Interviewer: What is the starting design, and how does it sit? The target is the bacterial transcriptional repressor NrdR: MKCPFCGHPEDRVVDSRVGREGEFIRRRRECLKCRRRYTTYEYIEDVLPMVVKRDGRREPFDRQKLRSSILKACEKRSVGVQAVDDVVADIEQRLHDRAEKEISSLELGDLVMEHLQKLDQVAYVRFASVYRQFKDISQFMDEVKGLLKEGEKPKGGAKPAAVAAAKPIVKK

The binder is a nanobody, numbered sequentially along its chain: QVQLVESGGGLVQAGGSLRLSCAASGFTVSKYSMYWYRQAPGKEREWVAAIMKHFNWIEYADSVKGRFTISRDNAKNTVYLQMNSLKPEDTAVYYCYVYDGGEYWGQGTQVTVSA

Predicted complex (target, then binder):
Amino acid sequence: MKCPFCGHPEDRVVDSRVGREGEFIRRRRECLKCRRRYTTYEYIEDVLPMVVKRDGRREPFDRQKLRSSILKACEKRSVGVQAVDDVVADIEQRLHDRAEKEISSLELGDLVMEHLQKLDQVAYVRFASVYRQFKDISQFMDEVKGLLKEGEKPKGGAKPAAVAAAKPIVKK
Amino acid sequence: QVQLVESGGGLVQAGGSLRLSCAASGFTVSKYSMYWYRQAPGKEREWVAAIMKHFNWIEYADSVKGRFTISRDNAKNTVYLQMNSLKPEDTAVYYCYVYDGGEYWGQGTQVTVSA
Repeated sequence: MKCPFCGHPEDRVVDSRVGREGEFIRRRRECLKCRRRYTTYEYIEDVLPMVVKRDGRREPFDRQKLRSSILKACEKRSVGVQAVDDVVADIEQRLHDRAEKEISSLELGDLVMEHLQKLDQVAYVRFASVYRQFKDISQFMDEVKGLLKEGEKPKGGAKPAAVAAAKPIVKK
Repeated sequence: QVQLVESGGGLVQAGGSLRLSCAASGFTVSKYSMYWYRQAPGKEREWVAAIMKHFNWIEYADSVKGRFTISRDNAKNTVYLQMNSLKPEDTAVYYCYVYDGGEYWGQGTQVTVSA
């Protein structure tokens, strides 16, 4: 490993530990030239499907783009960063388990909405509205009214757990 | 056991129409997003149309928008793809797809559009 301090290519491992139930190996390394110590992590390489856009173009799956989209949908909601990271991890796991080497951007969006619907109904509607532009204000208001009737009461206020447990009220 | 069976393919002249059917069993089509894909010889499989469980949204690939219409009949547990103004470029095997704890594909139906 190239030393981050002096650039020397040789080191020795002075300690190794298995992390998070075997998901990675943490190693302490000592540079053989400058004797400074640094830590490295070993992970299994991530092999995820290509995302196919509506026009047929292919691009690699981008974990950070997905995470940022979900965070944006959850902005000003009582949804913690850990809950968002758990959703991203669940989506990545389903992508790893796919037999197909490709996923459409539409199918990926469907997967995200499925998770957001369970997590927070307002975030779900925000993501859905960005993902597909509503063309009819009446349709949008019906969706919002349905979510408010099912998930929140005037007395109850906005409770993350109560909202997260509520089912969508989309009729049909 | 989840099964998807496509039918309605055939040979048609350019400008013609066909209606494909995807009969589903082992699940209820109204509770899932249902997709049509197609694959031409020597090409990658490509998405064509979807009817999503979320808000019952319907989406089309740019190449078929305005010519193809996806629908479903919940009483028959069947999804349809009405294909109008067909072009030779639409020649492919058409597949119905659903995810229900796993990836499920039909065996496909051939559509051939002659000039």

Designer: All structures and outcomes here are computed, not measured. The nanobody lies against a mostly helical surface. Its Ser33, Tyr35 and His54 hydrogen-bond to the target's Asp110, and its Tyr37 and Tyr97 to Glu107. In CDR2, Phe55 and Trp57 pack around the target's Ala128.

Interviewer: What does Lys53Arg/Glu59Met do in CDR2?

Designer: The modelled interaction gets stronger, and this becomes the reference. Lys53 only grazed the target's Asp110 and Glu114, whereas arginine forms salt bridges with both, plausibly helped by its broad charged tip. As the pose shifts, residue 59 moves from the target's Leu106 to Arg132. Either mutation could be responsible.

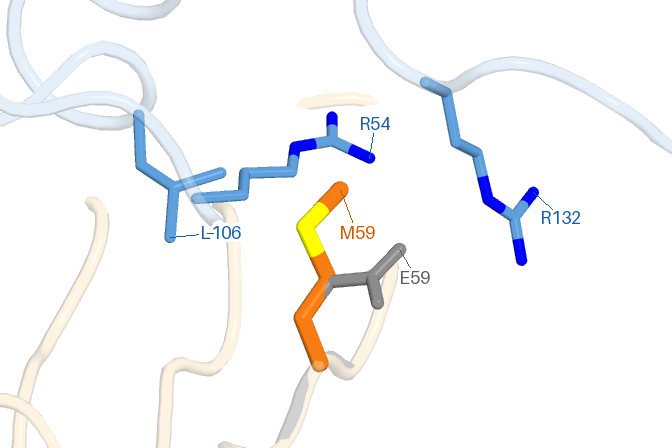
Glu59Met near the target's Arg54, Leu106 and Arg132, with the old side chain gray, the new orange and target residues blue. Each close-up shows one of several predicted models, with close polar atoms joined by dashes; the text counts only contacts that most of the models share.

Interviewer: And Tyr32Leu/Arg53Ser?

Designer: The predicted interaction is far weaker, with no reliable placement. Tyr32 in CDR1 had no steady contact, so the likelier cost is that serine cannot replace Arg53's salt bridges.

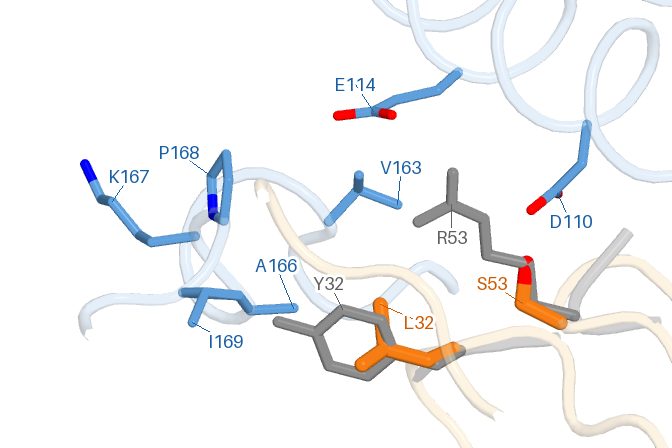
Arg53Ser/Tyr32Leu laid onto the earlier pose, with the target's Asp110 and Glu114.

Interviewer: How about Trp57Ile/Ile58Leu?

Designer: It weakens the modelled interaction. Trp57 packed against the target's Ala128 and Arg132 and hydrogen-bonded to Glu143. Isoleucine touches Tyr131 and Arg132 but cannot make that bond. Residue 58 makes no lasting contact either way, and the trial doesn't separate their effects.

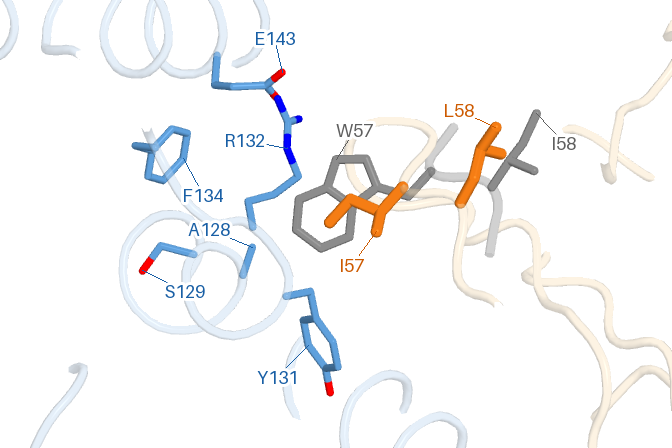
Trp57Ile/Ile58Leu with the target's Ala128, Tyr131, Arg132 and Glu143.

Interviewer: What happens with Tyr32Glu/Tyr35Arg in CDR1?

Designer: Predicted binding weakens sharply, and the pose is uncertain. Tyr35 rested against the target's Glu107. Arginine might seem a match for that acid, but the flat ring may matter more, though the change at 32 clouds this.

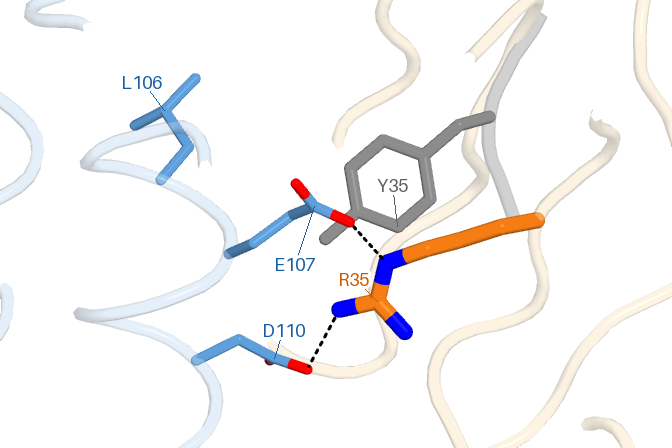
Tyr35Arg with the target's Leu106, Glu107 and Asp110.

Interviewer: And Met59Glu/Asp100Lys/Glu103Arg?

Designer: The modelled interaction gets weaker. Glu59 forms salt bridges with the target's Arg54 and Arg132, while Lys100 in CDR3 finds no steady partner. Arg103 gives up glutamate's backbone hydrogen bonds to the target's Ala99 and Glu100, gains one to Asp97, and sits near Arg98, where repulsion may offset the gains.

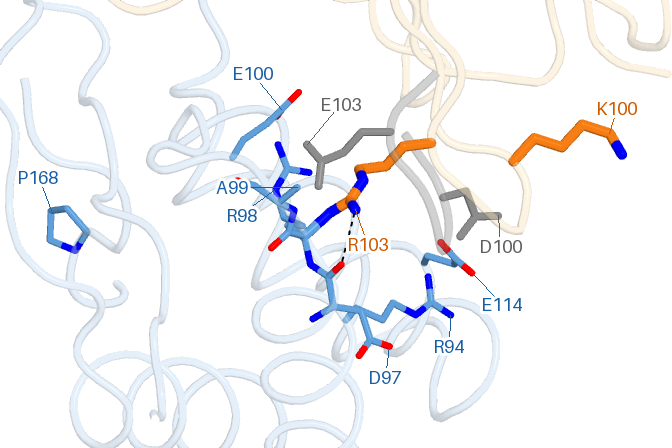
Glu103Arg/Asp100Lys with the target's Asp97, Arg98, Ala99 and Glu100.

Interviewer: What about Trp57Ile/Glu103Lys?

Designer: This strengthens the modelled interaction and becomes the reference. Glu103 sat beside a like charge, the target's Glu100, and lysine turns that into a salt bridge. Ile57 again meets the target's Tyr131 and Arg132. Since it also appeared in a weaker variant, lysine is the likelier contributor, although the pose shifts too.

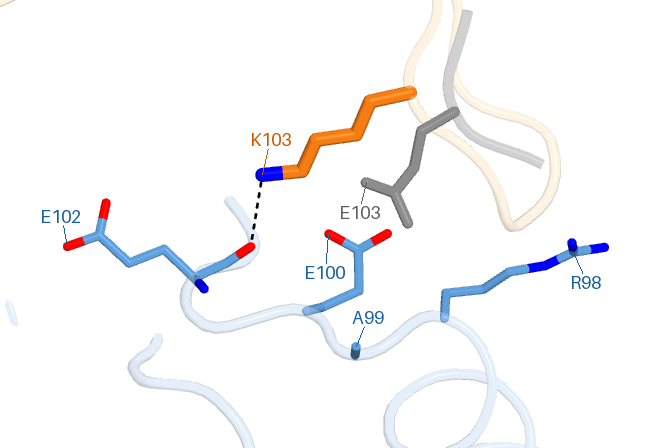
Glu103Lys with the target's Arg98 and Glu100.

Interviewer: What comes of Ile58Leu/Asp100Val/Gly102Arg?

Designer: A stronger modelled interaction, so all three mutations carry forward in the reference. None of these residues touches the target steadily, before or after. The pose shifts, but the contacts don't explain the gain.

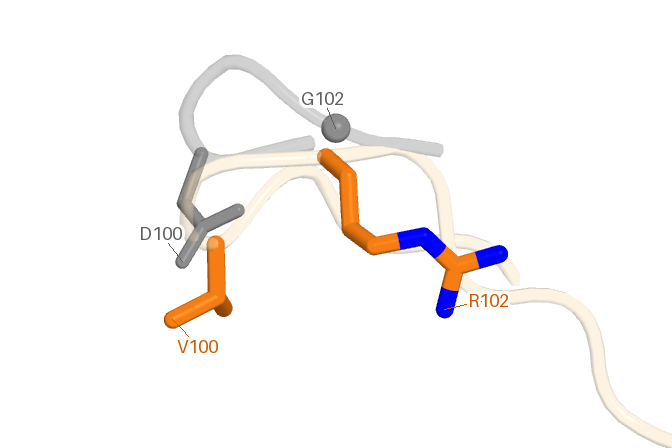
Asp100Val/Gly102Arg, with the old binder laid onto the new pose and no target residue close enough to draw.

Interviewer: And Tyr35Asn/Met52Phe?

Designer: The modelled interaction becomes much weaker. Tyr35 lay against the target's Leu106 and Glu107, while asparagine hardly reaches Leu106. In CDR2, Phe52 extends methionine's contact with Asp110 to the target's Leu106, Gly109 and Met113, apparently without compensating.

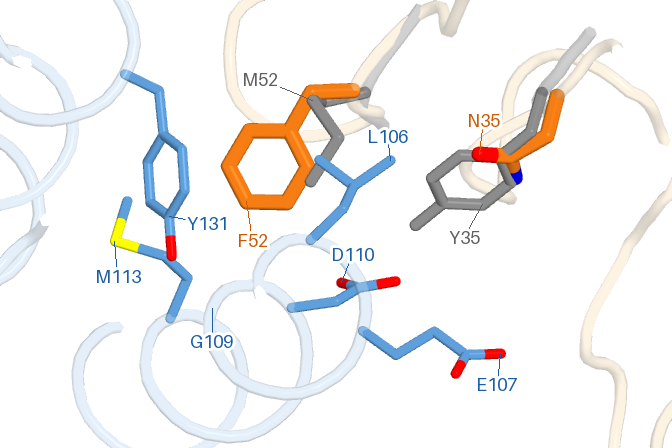
Met52Phe/Tyr35Asn with the target's Leu106, Glu107, Asp110 and Met113.

Interviewer: How does Met59Glu/Tyr97His fare?

Designer: It comes out weaker in the prediction. Glu59 keeps methionine's contacts, now with the target's Leu106 and Tyr131, and adds a salt bridge to Arg54, but a charge may sit poorly against those hydrophobic side chains. In CDR3, His97 retains tyrosine's hydrogen bond to the target's Glu107 and loses its packing.

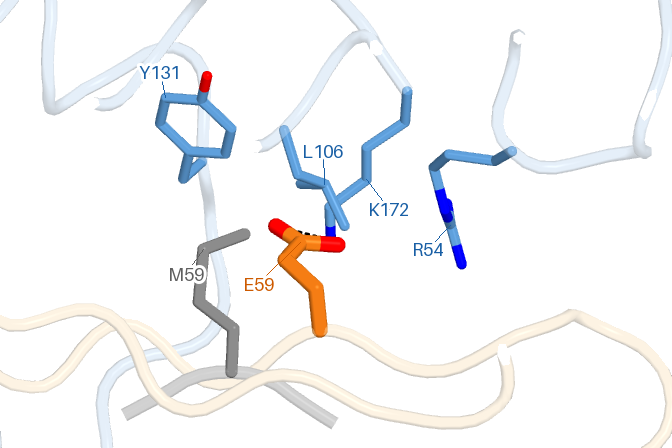
Met59Glu with the target's Arg54, Leu106 and Tyr131.

Interviewer: What about Tyr35Trp/Lys103Thr?

Designer: Modelled binding is far weaker. Trp35 keeps tyrosine's contacts and also reaches the target's Asp110, but the binder's Arg53 loses its salt bridge there, perhaps displaced by the larger ring. Thr103 hydrogen-bonds to the target's Glu100 but lacks lysine's complementary charge.

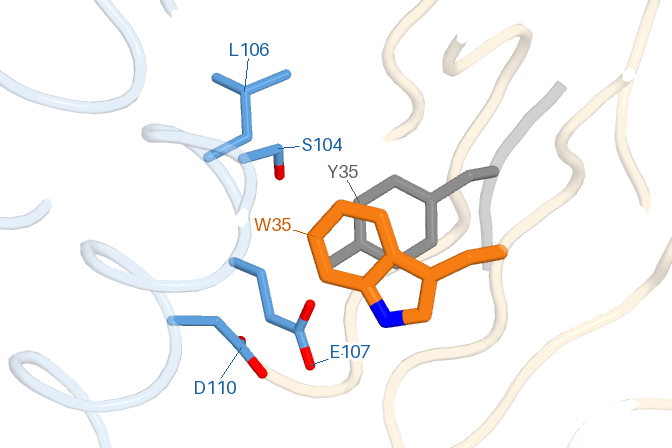
Tyr35Trp with the target's Leu106, Glu107 and Asp110.

Interviewer: And Ser33Gln/Tyr35His?

Designer: The predicted interaction weakens greatly, leaving no dependable pose. Ser33 hydrogen-bonded to the target's Asp110. Glutamine may be too long for that spot, and histidine may cover Leu106 and Glu107 less well than tyrosine.

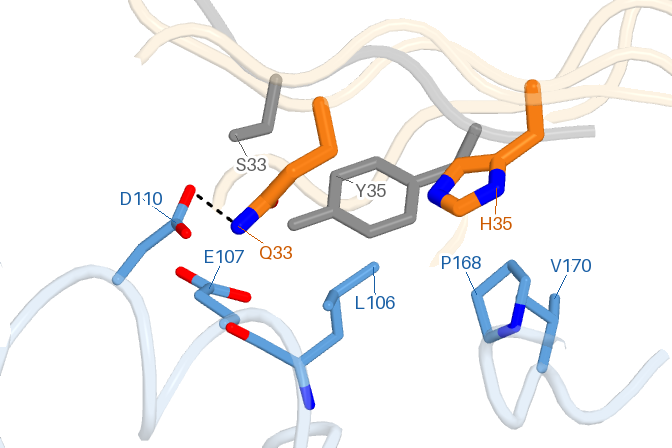
Ser33Gln/Tyr35His with the target's Leu106, Glu107 and Asp110.

Interviewer: What does Phe55His/Met59Arg do?

Designer: It makes the modelled interaction much weaker, and the placement is unclear. Phe55 nestled among the target's Tyr124, Val125, Ala128 and Leu147, and Met59 against Leu106 and Tyr131. Both patches probably favor less polar partners.

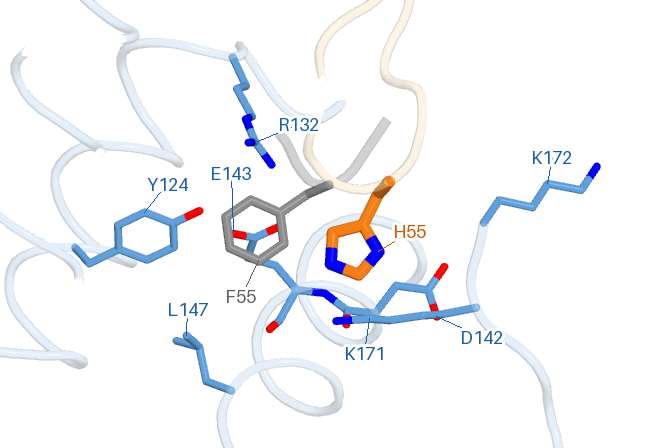
Phe55His with the target's Tyr124, Arg132, Glu143 and Leu147.

Interviewer: And Ser33Gly/Tyr35Ala/Tyr99Ser?

Designer: Predicted binding is far weaker, without a trustworthy pose. These mutations remove the hydroxyl that bonded to the target's Asp110, the ring on Leu106 and Glu107, and the CDR3 ring on Arg98. Their individual costs can't be separated.

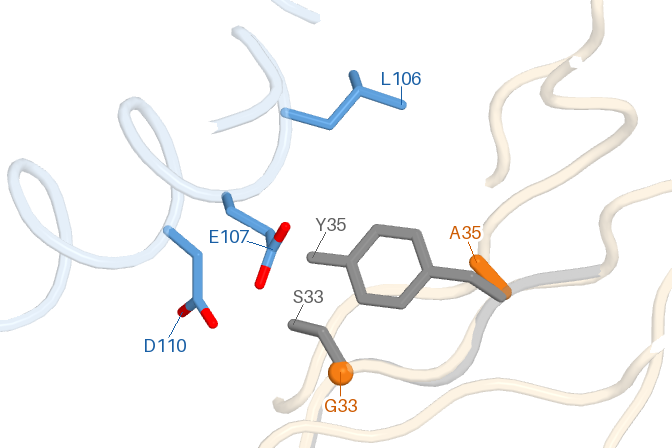
Tyr35Ala/Ser33Gly laid onto the earlier pose, with the target's Leu106, Glu107 and Asp110.

Interviewer: How about Ile57Trp/Lys103Leu?

Designer: The modelled interaction gets much weaker. Trp57 touches the target's Ala128 and Arg132, as isoleucine does in the reference, and Leu103 still meets Glu100. Losing the positive charge may matter, but the pose shifts and the contacts explain little.

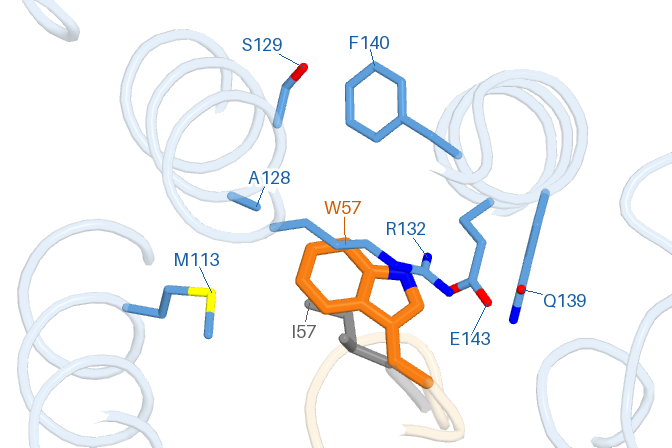
Ile57Trp with the target's Ala128, Arg132 and Glu143.

Interviewer: And Phe55Leu/Met59Phe?

Designer: A weaker modelled interaction. Leu55 keeps the target's Tyr124 and picks up Glu143, but loses Val125, Ala128, Leu147 and a backbone hydrogen bond to Arg132. Phe59 adds the target's Arg54 to methionine's contacts. Poorer filling at 55 is the likelier cause.

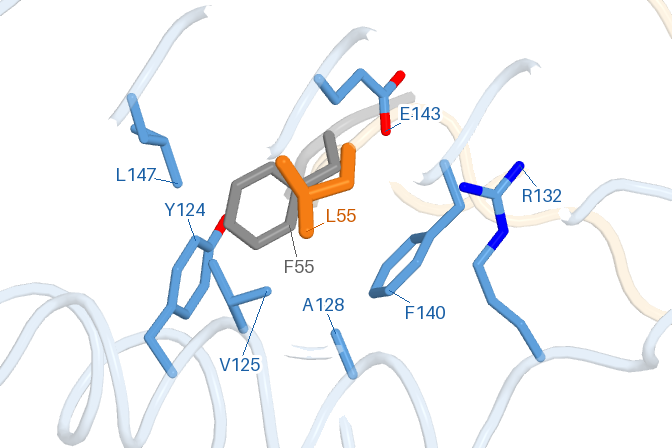
Phe55Leu with the target's Tyr124, Val125, Ala128 and Leu147.

Interviewer: What about Ala50Met/Met59Asp in CDR2?

Designer: The predicted interaction weakens substantially. Met50 packs against the target's Leu106, which alanine only brushed. Asp59 forms a salt bridge with the target's Arg54 and touches Lys135, but leaves Leu106 and Tyr131, which may cost more than it gains.

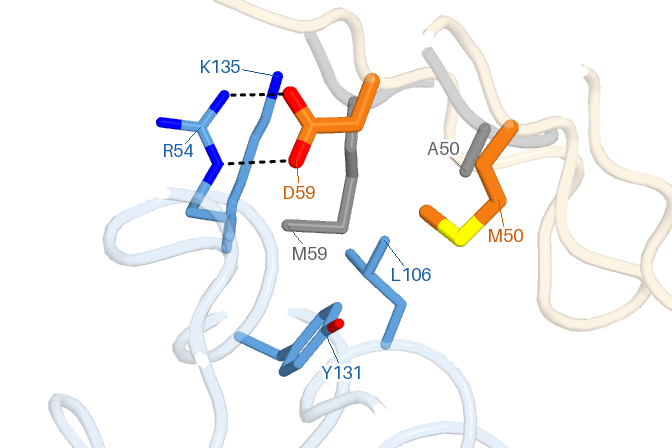
Met59Asp/Ala50Met with the target's Arg54, Leu106, Tyr131 and Lys135.

Interviewer: Which design is best overall?

Designer: The one carrying Lys53Arg/Trp57Ile/Ile58Leu/Glu59Met/Asp100Val/Gly102Arg/Glu103Lys. Its modelled interaction is far stronger than the starting design's, and its interface is confidently predicted. Its sequence is: QVQLVESGGGLVQAGGSLRLSCAASGFTVSKYSMYWYRQAPGKEREWVAAIMRHFNILMYADSVKGRFTISRDNAKNTVYLQMNSLKPEDTAVYYCYVYVGRKYWGQGTQVTVSA

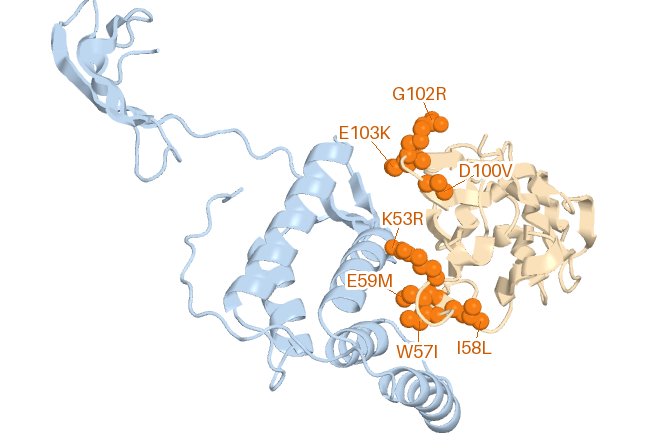
The final complex, with the target pale blue, the binder pale orange and side chains that differ from the start as orange spheres.

Interviewer: So what does this target want from a binder?

Designer: The predictions favor polar partners for its acidic residues: Ser33 and His54 at the target's Asp110, Arg53 bridging Asp110 and Glu114, Tyr97 at Glu107, and Lys103 near Glu100. They also favor well-fitted packing: Tyr35 on the target's Leu106 and Glu107, Phe55 among Tyr124, Val125, Ala128 and Leu147, and Met59 on Leu106 and Tyr131.

They argue against replacing the binder's Tyr35, since every variant doing so is predicted to be far weaker, and against shrinking Phe55 or putting a charge at 59, even one that makes a salt bridge. Because the mutations always come in combination, these single-position preferences remain inferences.